Researcher: The target is a type II toxin-antitoxin system RelE/ParE family toxin from Planctomycetia, and the binder is a nanobody. What surface does it cover?

Target: MKPARLHSLAQAEIVRAVAFYNDARAGLGDEFADEVEAAIARIERHPKAAPPDRNGYRKCVVGKRFPYAIFYYEYDAHVWVASVYHSSREPDAWTDRTPETGDSN

Starting nanobody: QVQLVESGGGLVQAGGSLRLSCAASGRSLRPYNFGWFRQAPGKEREFVAVVGGLLGRTDYAHSVKGRFTISRDNAKNTVYLQMNSLKPEDTAVYYCAVSVYGPSRDDYDYWGQGTQVTVSS

In silico complex, binder last:
Amino acid sequence: MKPARLHSLAQAEIVRAVAFYNDARAGLGDEFADEVEAAIARIERHPKAAPPDRNGYRKCVVGKRFPYAIFYYEYDAHVWVASVYHSSREPDAWTDRTPETGDSN
Amino acid sequence: QVQLVESGGGLVQAGGSLRLSCAASGRSLRPYNFGWFRQAPGKEREFVAVVGGLLGRTDYAHSVKGRFTISRDNAKNTVYLQMNSLKPEDTAVYYCAVSVYGPSRDDYDYWGQGTQVTVSS
């Protein structure tokens, strides 16, 4: 098991998505947050289970109800979540992100 | 709009305890990071503690580590600061704050109005 660390922009993406879904239906954003947390827990237990995607990252789909994926990279001591990204947006918006201080090992 | 209201401040003797609350109203703050800060008269505002929204991770200023505990109750949309073994140096106005980004000590989007904590010798 490797603990996850989130890029600050990945955190911001989650916050915005939760707000979007809560505005659409009361409580729906909290359900989205639960699905993201569950997906991160799966990544922590099995860092290599999700298929490779681009630039050495892996892609883990967030639940069937939400068109989001978690893009992450596995380091020796932790996994680094670069983005939680909506499938219908530009796919390369997050690929320039680099680990924040202390994230890369 | 998100509104943050602190409560639980007051006067306490050195060695005593207080529990501060920060109630958020408006919308769920489930994914947000919550921080506590304090400002003593004539001093700059300083970081006290943070709890992460999604992963629930905590961090503390060295001056309070082991004495203060931050926690959150998502059902009540409320964050707490349990302050034990209080010292006169802990005297300050305590503020809660919310950040969209990770556990930054300096980049918070919404602030409460503050609650006074006074620790007498």
């Amino acid at each position: 098991m490797k603990p996850a660390r989130l890029h600050s922009l990945a955190q911001a993406e989650i916050v915005r998505a939760v707000a979007f879904y809560n505005d659409a239906r009361a409580g729906l954003g909290d359900e989205f947050a639960d699905e993201v947390e569950a997906a991160i827990a799966r990544i922590e237990r099995h860092p290599k289970a999700a298929p490779p995607d681009r630039n050495g990252y892996r892609k883990c789909v967030v639940g069937k109800r939400f068109p989001y994926a978690i893009f992450y990279y596995e380091y020796d001591a932790h996994v680094w979540v670069a983005s939680v990204y909506h499938s219908s947006r530009e796919p390369d918006a997050w690929t320039d992100r680099t680990p924040e201080t202390g994230d890369s090992n | 709009q998100v509104q943050l209201v602190e409560s639980g401040g007051g006067l306490v003797q050195a060695g005593g305890s207080l529990r501060l609350s920060c109630a958020a109203s408006g919308r769920s703050l489930r994914p947000y990071n919550f921080g506590w800060f304090r400002q003593a008269p004539g001093k700059e505002r300083e970081f006290v503690a943070v709890v992460g929204g999604l992963l629930g991770r905590t961090d503390y200023a060295h001056s309070v580590k082991g004495r203060f505990t931050i926690s959150r109750d998502n059902a009540k949309n409320t964050v707490y600061l349990q302050m034990n073994s209080l010292k006169p140096e802990d005297t300050a106005v305590y503020y809660c704050a919310v950040s969209v980004y990770g556990p930054s000590r300096d980049d918070y989007d919404y602030w409460g109005q503050g609650t006074q904590v006074t620790v007498s010798s």

Modeller: Mainly a pair of helices and a neighbouring strand. With both chains numbered sequentially, CDR1 lies across target Val15 and Val18 and reaches acidic Asp34 and Glu37. CDR2 meets target Leu6, Ile40 and Glu44, while CDR3 sits near target Ser8 and Ala12. Every structure and binding outcome here is a computer prediction, not a measurement.

Researcher: The first candidate is R30S/V100S/G102Y. Binder Arg30 forms salt bridges with target Asp34 and Glu37, Val100 rests on target Ala12 and Val15, and Gly102 grazes target Ser8 and Gln11. Gain, loss or no change?

Modeller: A large predicted loss, with no reliable pose. Serine cannot replace arginine's charge pairing, a plausible cause, though the other substitutions may contribute.

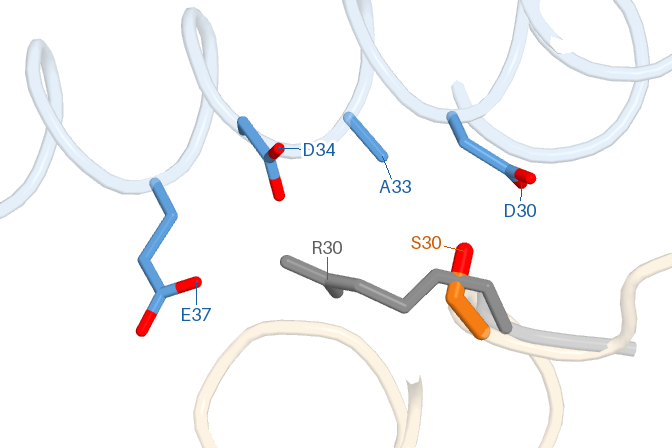
R30S beside target Asp34 and Glu37, with the old side chain gray, the new one orange and target residues blue. In every panel, a dashed line is a polar contact in that particular model; only those that persist from model to model count as bonds in the text.

Researcher: Binder Ser28 hydrogen-bonds to target Asp30, and Gly102 has only its light touch. Does S28Y/G102L leave binding unchanged?

Modeller: Yes, about unchanged in the prediction. Tyr28 trades its old partner for packing on target Ala19 and Asn22 and a hydrogen bond to Asp23, while Leu102 only brushes target Ser8. The exchange seems even, and the starting design stays.

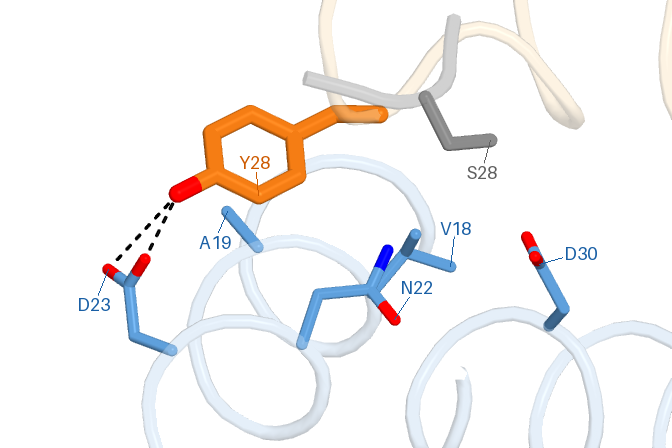
S28Y with target Ala19, Asn22, Asp23 and Asp30.

Researcher: Binder Pro31 sits on target Val15 and Val18, its backbone hydrogen-bonded to target Gln11. Ser104 has no lasting contact. Weaker or stronger with P31V/S104K?

Modeller: Stronger, as modelled, so both substitutions carry forward. Val31 keeps proline's contacts, Lys104 finds no steady partner, and binder Leu54 now reaches target Ile14. Valine suits this nonpolar patch, but the contacts do not clearly explain the gain.

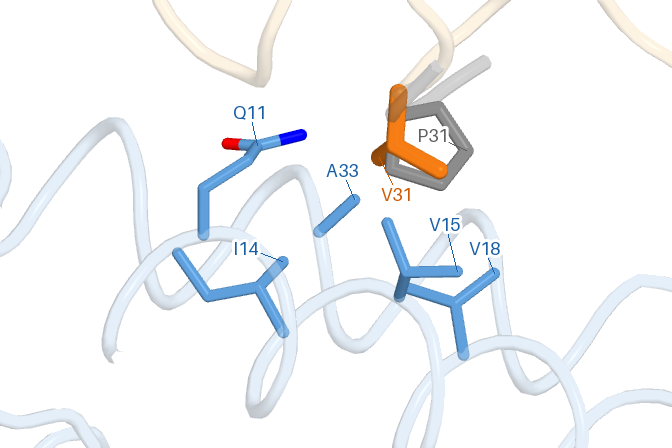
P31V with target Gln11, Ile14, Val15 and Val18.

Researcher: Binder Ser28 now grazes target Asp30, Gly53 grazes target Gln11, and Leu55 lies against target Ala4, Leu6 and Ile40. Is my colleague right that S28A/G53K/L55F binds more poorly than the best design so far?

Modeller: Yes, predicted binding is far poorer, and the placement is uncertain. Lysine and phenylalanine both add bulk to CDR2, which may crowd its fit.

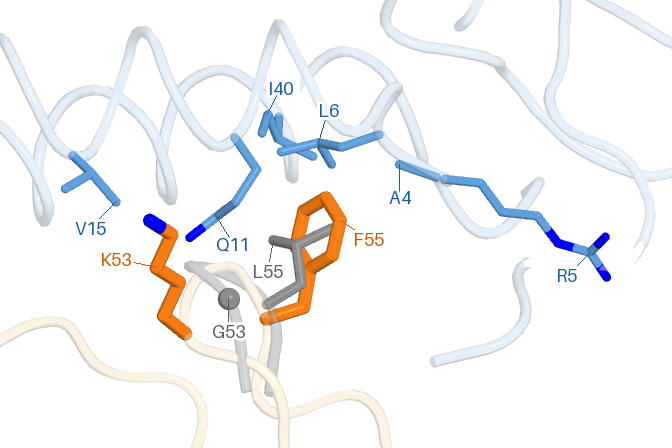
L55F and G53K laid onto the earlier design's pose, with target Leu6, Gln11 and Ile40.

Researcher: Binder Arg30 retains its salt bridges, Val100 just brushes target Val15, and Arg105 has no steady partner. Does R30G/V100I/R105K make the binder stickier?

Modeller: No, it is expected to be much less sticky, without a dependable pose. The other swaps are conservative, so suspicion falls on stripping arginine from the acidic patch.

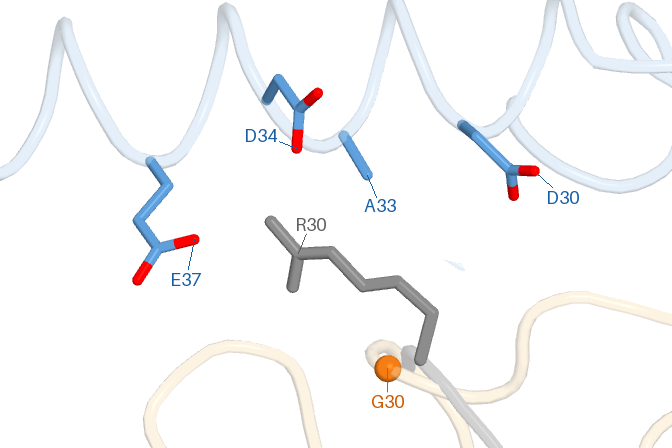
R30G with target Asp30, Ala33, Asp34 and Glu37.

Researcher: Binder Tyr32 touches target Val15, and Leu54 nestles among target Ile14, Ala33, Val36 and Glu37. Can you tell me whether Y32L/L54D makes a weaker binder?

Modeller: Yes, far weaker by prediction, with no settled pose. Aspartate would put a negative charge among nonpolar groups and beside target Glu37, which is probably costly. Losing the aromatic ring could matter too.

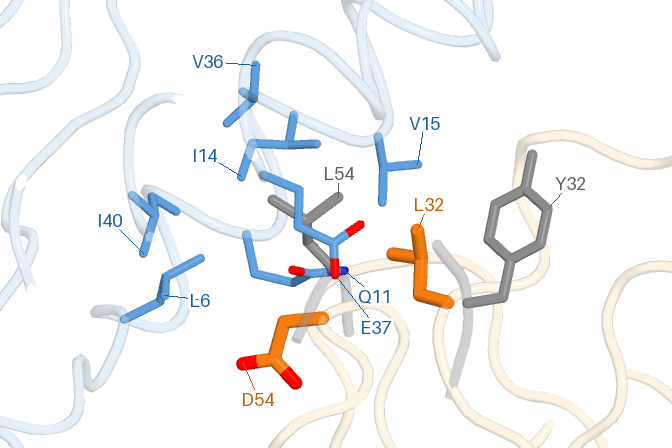
L54D and Y32L laid onto the earlier design's pose, with target Ile14, Val15, Val36 and Glu37.

Researcher: Binder Arg30 pairs with the target's acids, Val31 covers target Val15 and Val18, and Arg105 lacks a partner. Gain, loss or no change from R30Y/V31W/R105S?

Modeller: A large computed loss, and no trustworthy pose. Tyrosine lacks the positive charge, and tryptophan may be too big for valine's place.

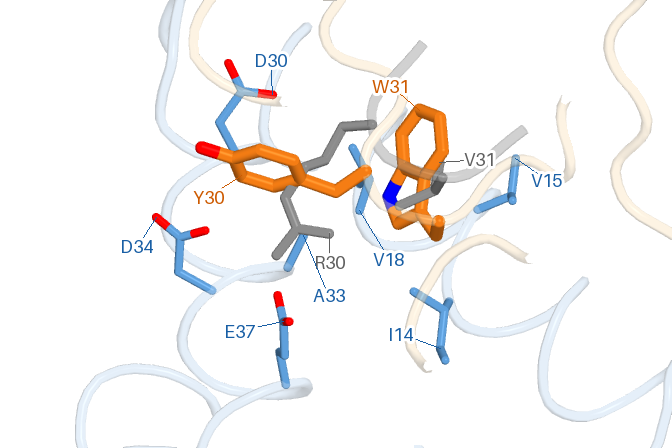
V31W and R30Y with target Val15, Val18, Asp34 and Glu37.

Researcher: Binder Val50 has no steady contact, Gly53 skims target Gln11, and Arg57 now lies against the like-charged target Arg5. Does V50L/G53Y/R57E leave binding unchanged?

Modeller: No, predicted binding goes down. Tyr53 packs against target Gln11 and Ile14, but the pose shifts and binder Leu54 loses target Ile14, Ala33 and Val36. Leu50 and Glu57 find no stable partners, despite the charge reversal. The new ring may displace a more useful leucine.

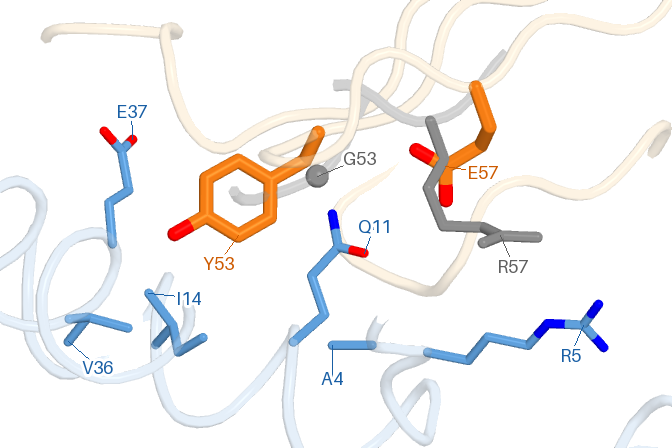
G53Y and R57E with target Arg5, Gln11, Ile14 and Val36.

Researcher: Binder Ser28 grazes target Asp30, Leu54 sits between the target's helices, and Asp59 has no lasting contact. Weaker or stronger with S28D/L54G/D59T?

Modeller: Much weaker in the model, with no clear placement. Glycine would remove leucine's nonpolar packing, and Asp28 might repel target Asp30.

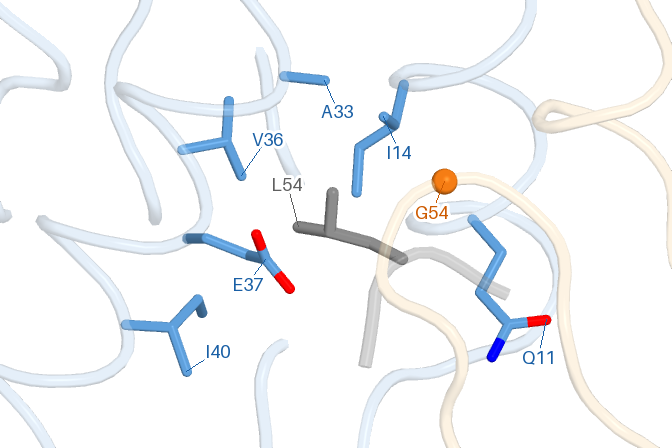
L54G with target Ile14, Ala33, Val36 and Glu37.

Researcher: R30K/G53H replaces the binder's arginine at target Asp34 and Glu37 and its glycine near target Gln11. My colleague expects poorer binding. Do you agree?

Modeller: Yes, the prediction is far poorer, and no convincing pose emerges. Lysine keeps the charge but lacks arginine's broad hydrogen-bonding tip, while histidine may crowd CDR2. Either could be responsible.

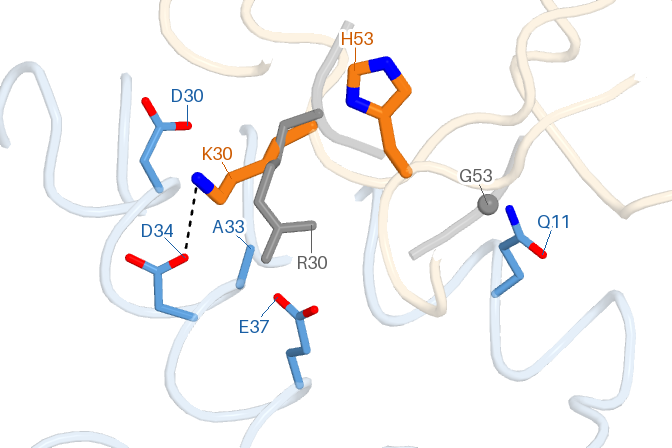
R30K and G53H with target Gln11, Asp34 and Glu37.

Researcher: Binder Arg30 meets the acidic patch, Val31 touches target Val15 and Val18, and Leu55 touches target Ala4, Leu6 and Ile40. Is R30N/V31H/L55M stickier?

Modeller: No, far less sticky as computed, with the pose unresolved. Losing the charge and putting a polar ring on nonpolar ground could both hurt, leaving methionine's effect unknown.

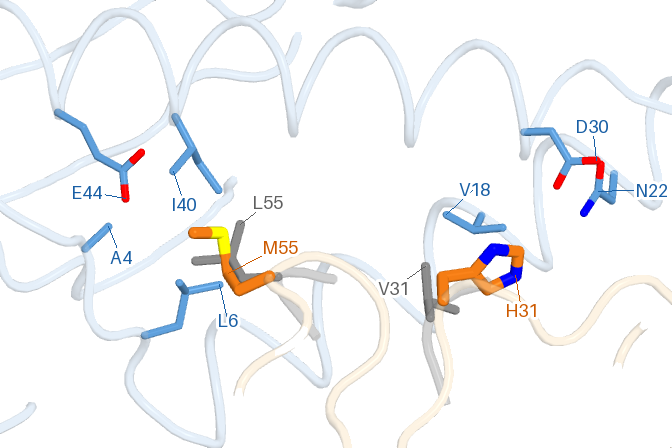
V31H and L55M with target Leu6, Val18 and Ile40.

Researcher: Binder Ser28 is near target Asp30, Val31 on target Val15 and Val18, and Arg57 against target Arg5. Would S28D/V31Y/R57N weaken binding?

Modeller: Yes, greatly, according to the prediction. In a shifted pose, Asp28 sits near the like-charged target Asp30, Tyr31 leaves target Val15 for Ala33 and Asp30, and Asn57 only skims the strand. Binder Arg30 swaps its bridge to target Glu37 for one to Asp30. Repulsion and bulk may together unseat CDR1.

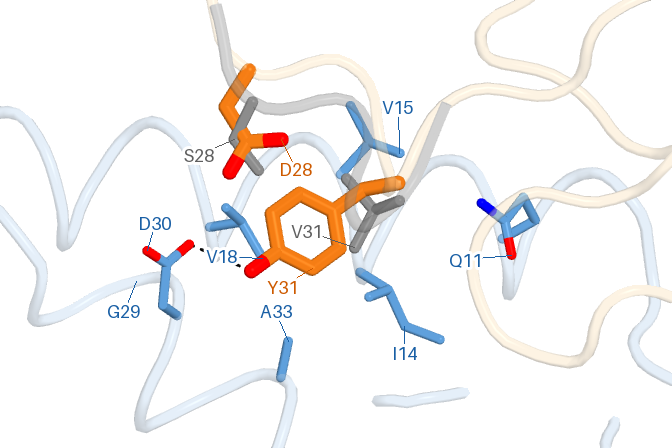
V31Y and S28D with target Val15, Val18, Asp30 and Ala33.

Researcher: Binder Tyr32 rests on target Val15, Val100 brushes that same residue, and Lys104 has no steady contact. Gain, loss or no change from Y32W/V100E/K104R?

Modeller: A predicted gain, and this becomes the best design so far. Trp32 and binder Glu100 both pack against target Val15, and the glutamate forms a salt bridge with target Arg16. Binder Tyr101 adds hydrogen bonds to target Arg16 and Asn105, while Arg104 remains unpartnered. Charge pairing may help, but no substitution is tested alone.

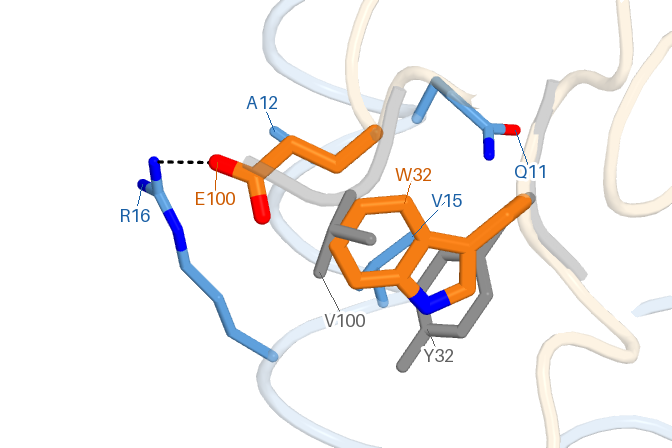
V100E and Y32W, with the old binder laid onto the new pose, beside target Val15 and Arg16.

Researcher: Binder Tyr101 has those hydrogen bonds and covers target Ser8, Leu9 and Ala12. Pro103 grazes target Asp103, and Asp106 has no partner. Does Y101S/P103V/D106S leave binding unchanged?

Modeller: No, modelled binding goes up, and these substitutions carry forward. Ser101 keeps only target Ser8, and Ser106 has no steady contact. However, Val103 makes a backbone hydrogen bond with target Gly102, binder Arg104 leans on that glycine, and binder Asn33 bonds to target Ser104. Unlike proline, valine has a backbone NH to donate, which may help engage the target's C-terminal tail.

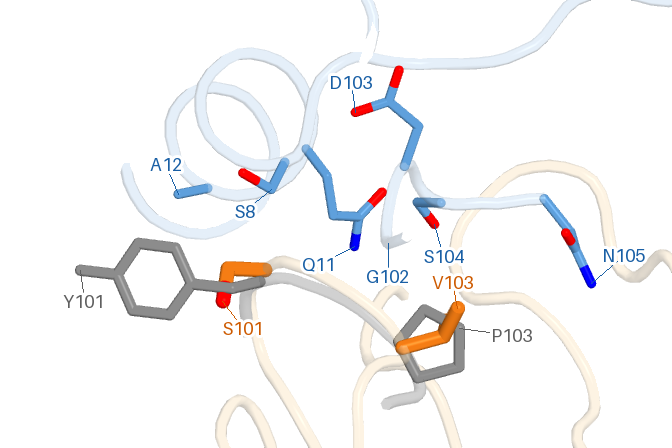
Y101S and P103V with target Ser8, Gly102, Asp103 and Ser104.

Researcher: Binder Val31 now covers target Ile14, Val15 and Val18, Gly53 skims target Gln11 and Ser104, and Leu54 touches target Ala33, Val36 and Glu37. Weaker or stronger with V31D/G53H/L54N?

Modeller: Far weaker, the model predicts, with no credible pose. Polar groups replace nonpolar ones on both helices, probably giving up water-excluding packing, and histidine adds bulk.

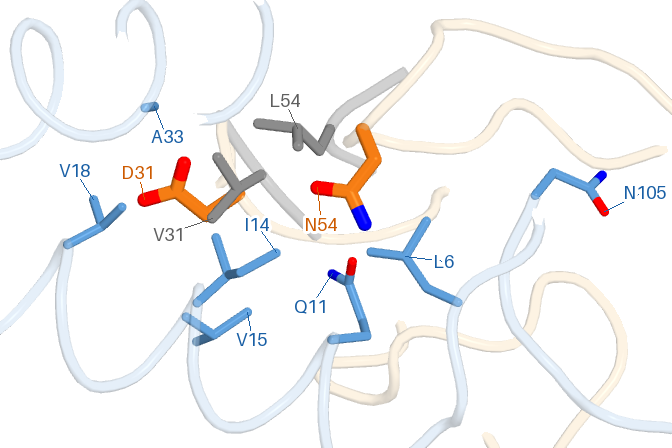
V31D and L54N laid onto the earlier design's pose, with target Ile14, Val15, Val18 and Ala33.

Researcher: Binder Arg30 now bridges target Asp30, Asp34 and Glu37, and Asn33 bonds to target Ser104. Binder Glu100 touches target Val15 and bonds through its backbone to target Ala12. Does R30N/N33L/E100F bind more poorly, as my colleague thinks?

Modeller: Yes, much more poorly in the prediction. The pose moves, Asn30 and Leu33 hold no steady contacts, and Phe100 makes only a backbone hydrogen bond to target Gln11. Binder Val31 loses target Ile14 and Val15. Removing the polar anchors probably loosens the packing too.

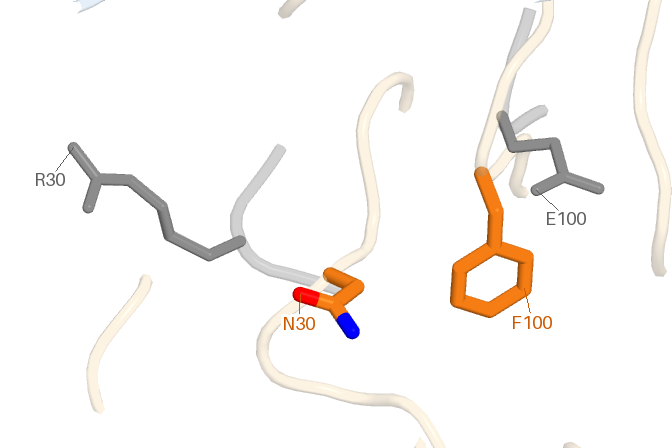
R30N and E100F, with the old binder laid onto the new pose and no target residues drawn.

Researcher: Which design is best overall?

Modeller: The one carrying P31V/Y32W/V100E/Y101S/P103V/S104R/D106S. Its predicted binding is far better than the start's, with a confidently modelled interface.

Final nanobody: QVQLVESGGGLVQAGGSLRLSCAASGRSLRVWNFGWFRQAPGKEREFVAVVGGLLGRTDYAHSVKGRFTISRDNAKNTVYLQMNSLKPEDTAVYYCAVSESGVRRSDYDYWGQGTQVTVSS

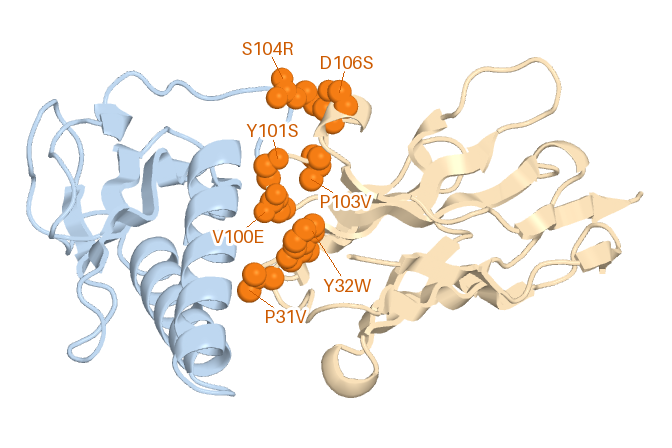
The whole final complex, with the target pale blue, the binder pale orange and side chains that differ from the start as orange spheres.

Researcher: What does this target want from a binder?

Modeller: The predictions favor binder Arg30 against target Asp30, Asp34 and Glu37, with compact nonpolar Val31 and aromatic Trp32 over the patch around target Val15. In CDR2 they favor a small Gly53, leucines at 54 and 55 against target Val36, Leu6 and Ile40, and Arg57 pairing with target Glu44.

In the favored CDR3, Val103 bonds to the tail's backbone and Arg104 pairs with target Glu100. The binder's own Glu100 ends up using target Ala12 and Val15, without its earlier bridge to Arg16.

Because substitutions come in groups, individual roles remain inferences. Still, the predictions argue against replacing binder Arg30, even with lysine, enlarging position 53, putting bulky or polar side chains at 31, or making position 54 polar or tiny.